# Reshaping a minibinder against a Fido domain

The target is a Fido domain-containing protein from Pseudomonadota, and the starting design is an 89-residue minibinder. Every structure and outcome here is a computer prediction, untested by experiment.

Target sequence: MPNPAKVPLLMTDFISWLNGGKNIHPVELAEEAHYRLITIHPFSDGNGRTARLLMNLILIIEGYPPAIIRPQERLPYITSLETAQLGGSKEKYQKIIYNAANRSLDIYLKAIMGKEPSDIEKSERLMKIGELAKAVNENVSTIRFWTKAGLLEIADITDSNYQLYSKEALERCKKIQQLKKQRLTINEIKDKL

Starting design: MKEFFERLSSMSEEEQREEIRRFREEFGKFTPSELLDFFLALFFFYAEKGESDDDGFDPFFDEFVEMFQERLERIAAERIRRFRKAAEQ

The binder meets the target mainly through its third and fourth helices. On helix 3, F39 rests against the target's T50, L54 and L57, while F43 and F44 lie beside target M11. On helix 4, D62 forms a salt bridge with target R49, L72 meets target L57 and I60, and I80 reaches target Y108.

Each variant is built on the current lead and compared with it. Changed residues are always the binder's.

## G56->S and R84->L

G56 sits in a loop without steady contacts, while R84, on helix 4, hydrogen-bonds to the target's A111 backbone and touches I112. After these changes, how well does the binder bind?

Probably less well, so the starting design stays. L84 only grazes target A111, and the binder's I80 loses target A111 and I112. The helix end may be loosening, though S56 could contribute.

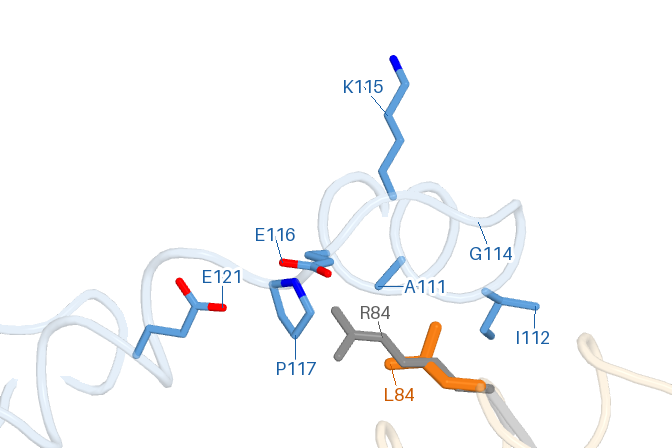
R84->L near target A111 and I112, with the old side chain gray, the new one orange and target residues blue. These views use one predicted model apiece and draw its polar contacts as dashes; some don't hold up in repeat predictions, and the text doesn't count them.

## G50->Q and I80->L

G50, on helix 3, has no steady partner, and I80 touches target Y108, A111 and I112. Would this pair alter binding?

Yes, it is predicted to strengthen it, and this becomes the current lead. Q50 hydrogen-bonds to the target's P42 backbone and leans on target F43, while L80 keeps target Y108. Glutamine's added reach is a plausible cause, but neither change is tested alone.

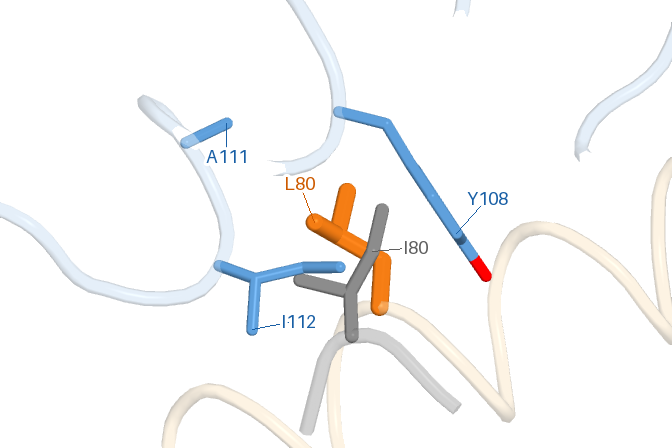
I80->L beside target Y108, A111 and I112.

## F43->M, Y46->Q and A87->L

Binder F43 nestles among target M11, F14, L37, P42 and F43. Y46 also touches target F43, and A87 brushes target I112. What's the likely effect?

Likely no real change, so the lead stands. M43 shifts toward target T50 and L54, Q46 keeps its partner, and L87 settles against target I112. Gains and losses may cancel.

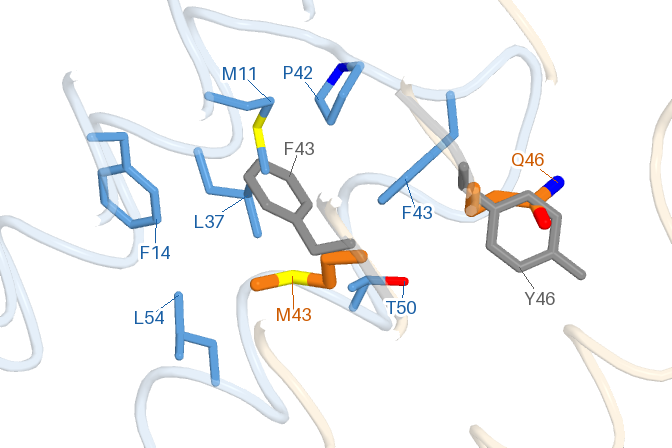
F43->M and Y46->Q among target M11, L37, F43 and L54.

## F39->P and L80->V

F39 lies against target L37, T50, L54 and L57, and L80 against target Y108. Is the binder improved?

It appears not: predicted binding is far worse, with no reliable placement on the target. Proline removes a large hydrophobic anchor and a helical backbone hydrogen bond, making it the likelier culprit.

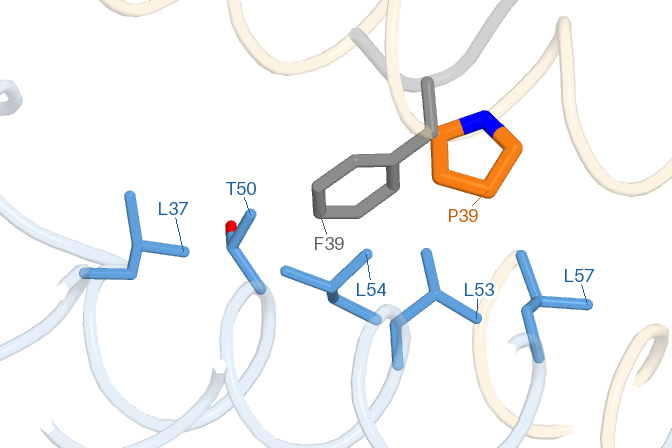
F39->P near target L37, T50, L54 and L57.

## F44->P, E51->G and R79->H

F44 touches target M11 and I15, E51 touches target P8, and R79 hydrogen-bonds to the target's I60 backbone. Does binding go down?

Yes, steeply, in the prediction. P44 keeps only target I15, G51 loses contact, and H79 lacks the hydrogen bond. Proline and glycine may also unsettle helix 3.

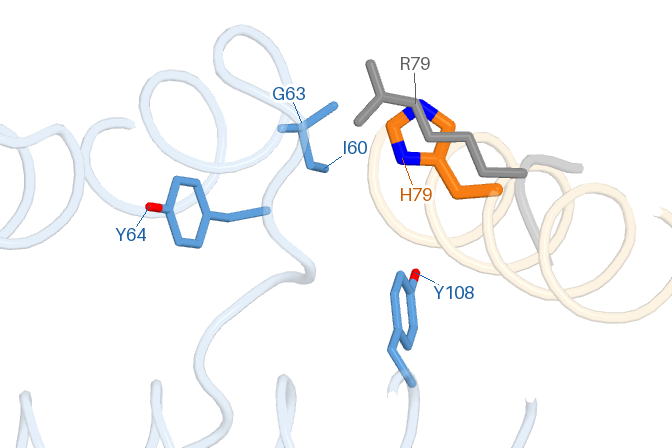
R79->H beside target I60 and Y108.

## P32->A, S52->A and R84->K

P32 rests on target I60 and I61, S52 has no steady contact, and R84 now simply touches target A111. What's the verdict?

Neutral: computed binding is flat, and the lead stays. A32 retains target I61, A52 remains unengaged, and K84 meets target A111 and I112. These mild changes seem to preserve enough of the original chemistry.

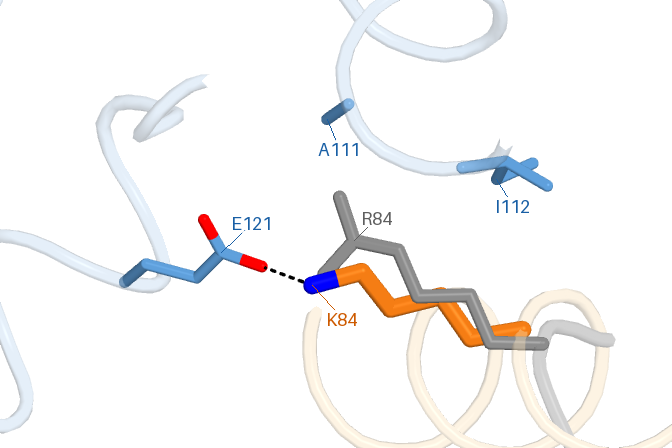
R84->K near target A111 and I112, with the old binder laid onto the new pose.

## F43->W and F68->Q

F43 fills the hollow around target L37 and P42, and F68 covers target L53 and L57. How well does this variant bind?

Probably far less well; no convincing complex emerges. Tryptophan may crowd the hollow, and glutamine is a poor partner for leucines. Either could be responsible.

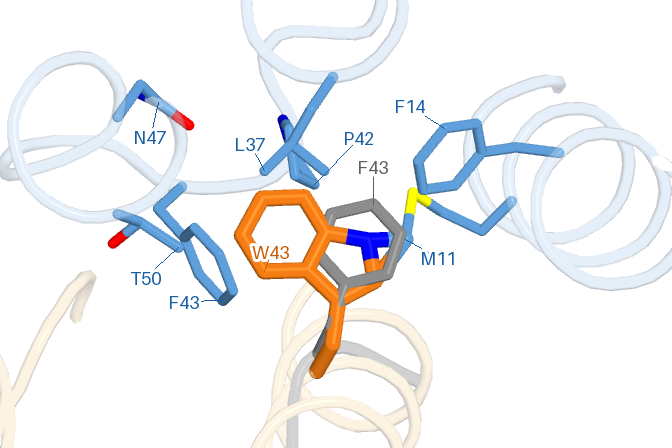
F43->W among target M11, L37, P42 and F43.

## P32->G and F44->Q

P32 contacts target I60 and I61, and F44 contacts target M11 and I15. Would the variant bind any differently?

Yes, it is expected to bind more weakly. G32 hardly reaches target I61, and Q44 keeps target I15 but loses M11. Both changes remove hydrophobic surface, which may explain the decline.

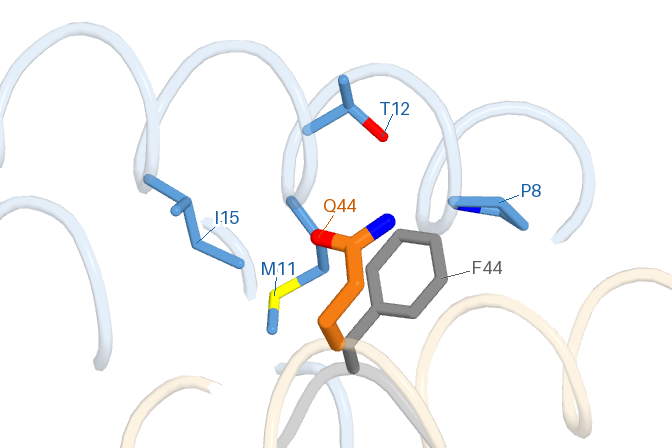
F44->Q beside target M11 and I15.

## S33->R and F68->L

S33 skims target I61, while F68 spans target L53 and L57. What is this pair likely to do?

A gain in binding is likely, and it becomes the current lead. R33 still only skims target I61, L68 keeps target L53, and the binder's L72 picks up target P66. Leucine might let helix 4 settle better, but the contacts offer no clear explanation.

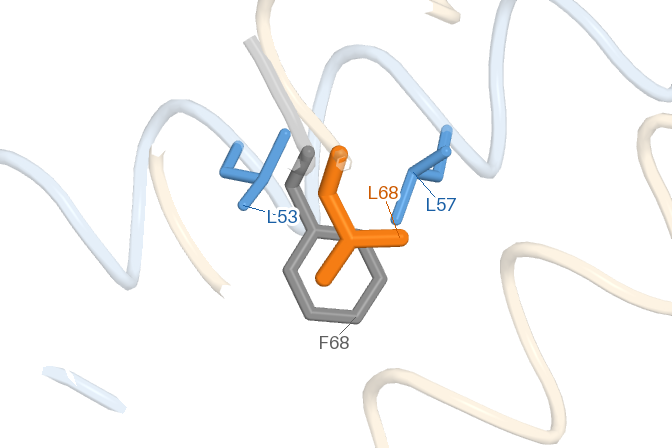
F68->L beside target L53 and L57.

## F43->M and Q50->N

Binder F43 sits among target M11, L37, P42, F43 and T50, and Q50 leans on target F43. Is this an improvement?

Apparently not; predicted binding holds steady, as does the lead. M43 keeps target L37, F43 and T50, and N50 hydrogen-bonds to the target's P42 backbone. The shorter amide seems able to serve this loop too.

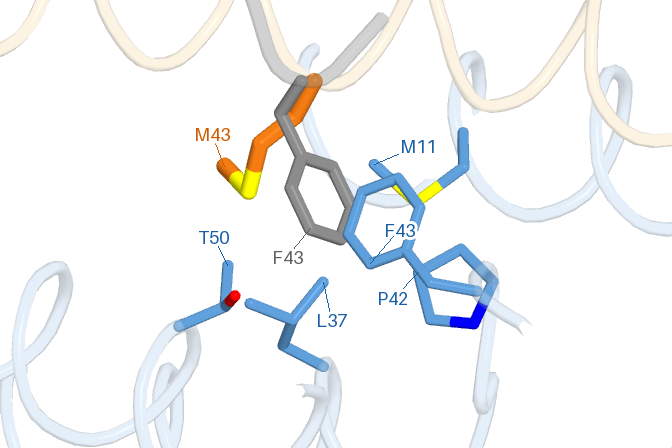
F43->M among target L37, F43 and T50.

## E51->A, L72->M and F83->L

E51 touches target P8, L72 touches target N56, L57, I60 and P66, and F83 touches target Y108, A111 and I112. Does binding drop?

No, modelled binding stays level, and the lead is kept. A51 meets target P4, M72 adds target L53, and L83 gives up target A111. Positions 72 and 83 remain hydrophobic, which may be enough.

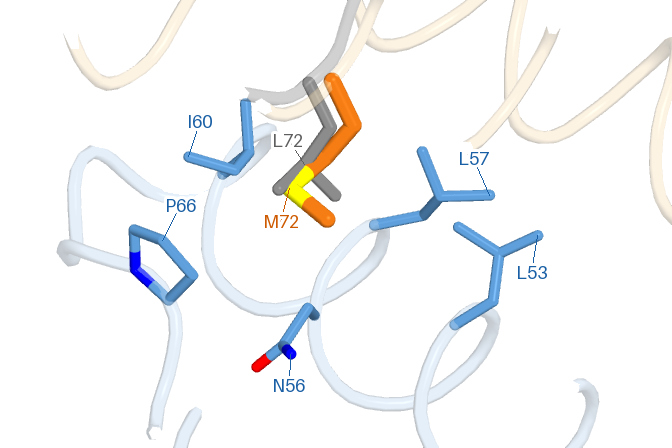
L72->M against target L53, L57, I60 and P66.

## D62->Q, E66->W and Q69->P

D62 pairs with target R49, E66 now lacks a steady contact, and Q69 brushes target L53. How does this trio rate?

Very unfavourably: predicted binding falls sharply. W66 meets target R49 and P69 meets target L53, but neutral Q62 cannot keep the salt bridge. That loss and a proline within helix 4 are both suspects.

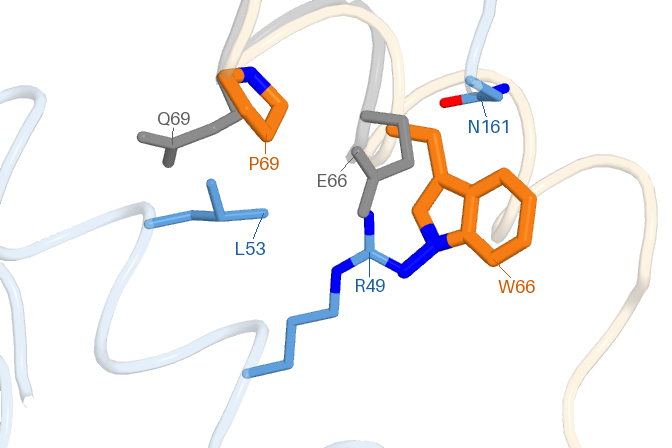
Q69->P and E66->W near target R49 and L53, with the old binder laid onto the new pose.

## L36->M and F44->W

L36 touches target I61, and F44 touches target M11. How does the binder fare with these changes?

It probably binds about as well, so neither is kept. M36 extends to target L54, L57 and I58, and W44 to target T12 and I15. There seems to be room for larger side chains, but no reward.

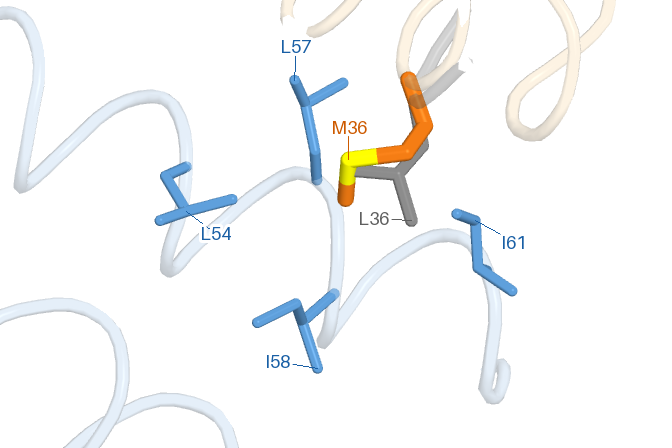
L36->M against target L54, L57, I58 and I61.

## P32->Y and Q69->L

P32 sits against target I60 and I61, and Q69 grazes target L53. Would these changes make a difference?

Yes, predicted binding is far weaker, and the binder's position becomes uncertain. Since alanine appeared acceptable at 32, tyrosine may simply be too bulky, though L69 cannot be cleared.

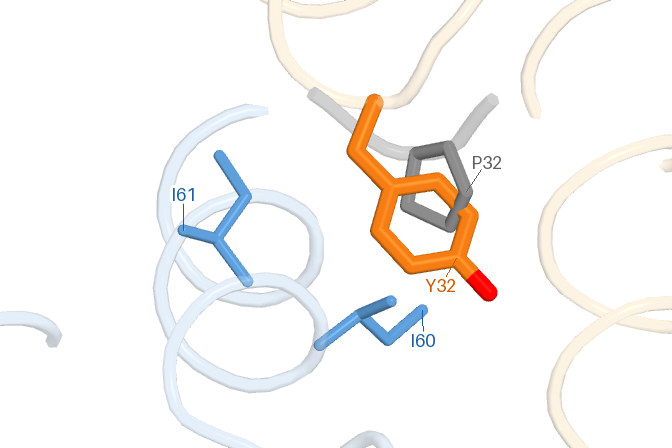
P32->Y beside target I60 and I61.

## A47->M and Q69->M

A47 lightly touches target P42 and F43, as Q69 does target L53. What effect should we expect?

Likely none to speak of, so the lead remains. M47 fits against target M11, P42 and F43, and M69 against target L53. Meanwhile the binder's L35, F39 and E51 lose contacts, perhaps offsetting those gains.

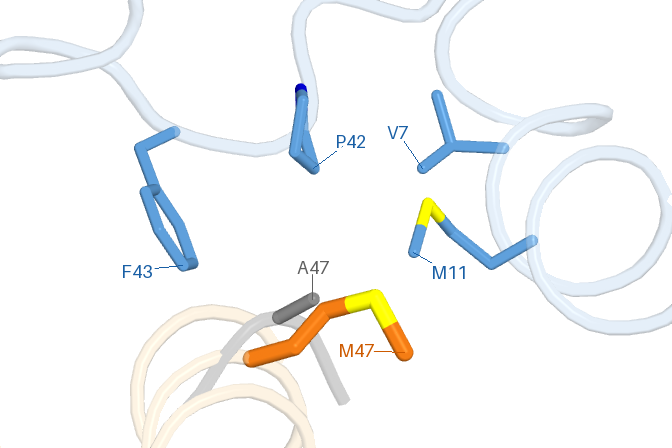
A47->M near target M11, P42 and F43.

## L40->D and E51->M

L40 lies loosely beside target F14 and L18, and E51 touches target P8. Does this pair help?

It appears not; computed binding is much worse. M51 reaches target P4, V7 and P8, while D40 skims target L18 and N19. Placing a charge against a hydrophobic patch is the likelier problem.

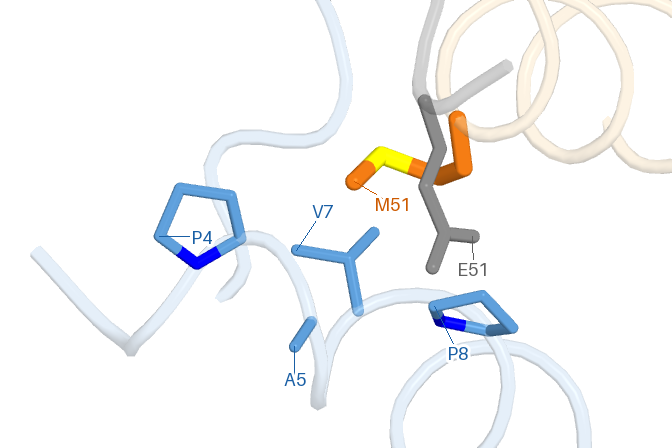
E51->M beside target P4, V7 and P8.

## F4->W, F43->M and F44->M

F4, on helix 1, has no steady target contact. F43 occupies the hollow around target L37, and F44 touches target M11. Is binding reduced?

No, it is predicted to rise, and all these changes are kept. W4 stays unengaged, M43 reaches target L54, and M44 spans target P8, M11 and I15. The binder's Q50 gains a hydrogen bond to the target's S44 backbone. Earlier variants carrying M43 were level, so flexible M44, or the combination, may be responsible.

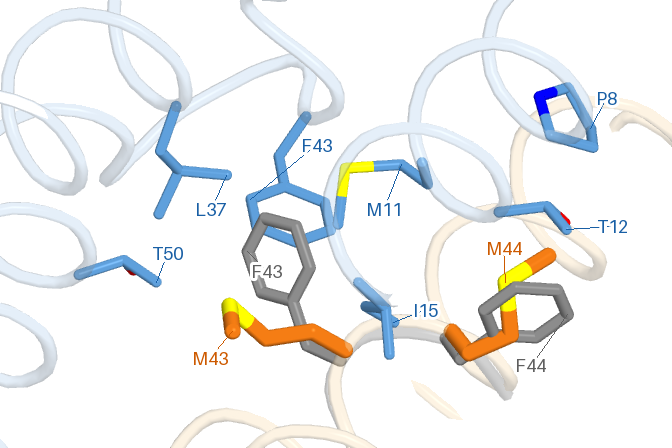
F43->M and F44->M among target P8, M11, I15 and L37.

## What this target wants

That last variant is the best overall, with a confidently modelled interface and far better predicted binding than the start. It carries F4->W, S33->R, F43->M, F44->M, G50->Q, F68->L and I80->L.

Final design: MKEWFERLSSMSEEEQREEIRRFREEFGKFTPRELLDFFLALMMFYAEKQESDDDGFDPFFDEFVEMLQERLERIAAERLRRFRKAAEQ

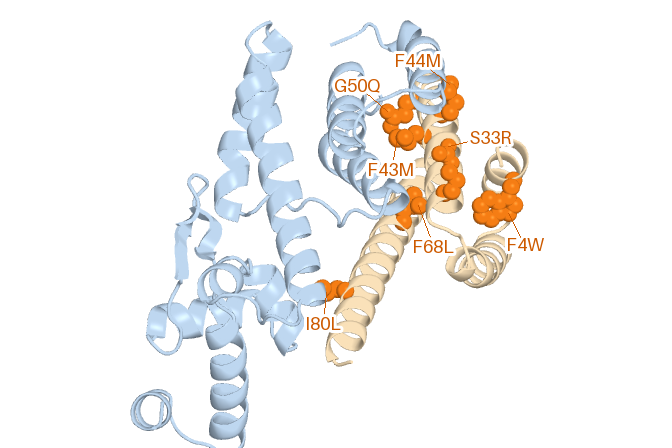
The final complex, with the target pale blue, the binder pale orange and side chains that differ from the start as orange spheres.

The predictions favor a hydrophobic face on helix 3: F39 against target L54 and L57, L40 by target I15 and L18, and methionines at 43 and 44 by target L37 and M11. Position 32 seems to suit compact proline or alanine. On helix 4, they favor leucines at 68, 72 and 80, meeting target L53, I60 and Y108 respectively.

Polar contacts frame this core: binder R33 with target N19, an amide at 50 with the target's P42 to S44 loop, D62 with target R49, and R79 with the target's I60 backbone.

Because changes came in groups, the warnings are inferences. The predictions argue against new prolines within the contact helices, bulky rings or glycine at 32, tryptophan at 43, polar or charged side chains at 40, 44 and 68, and giving up the salt bridge at 62. Extra contacts alone often bring no predicted gain.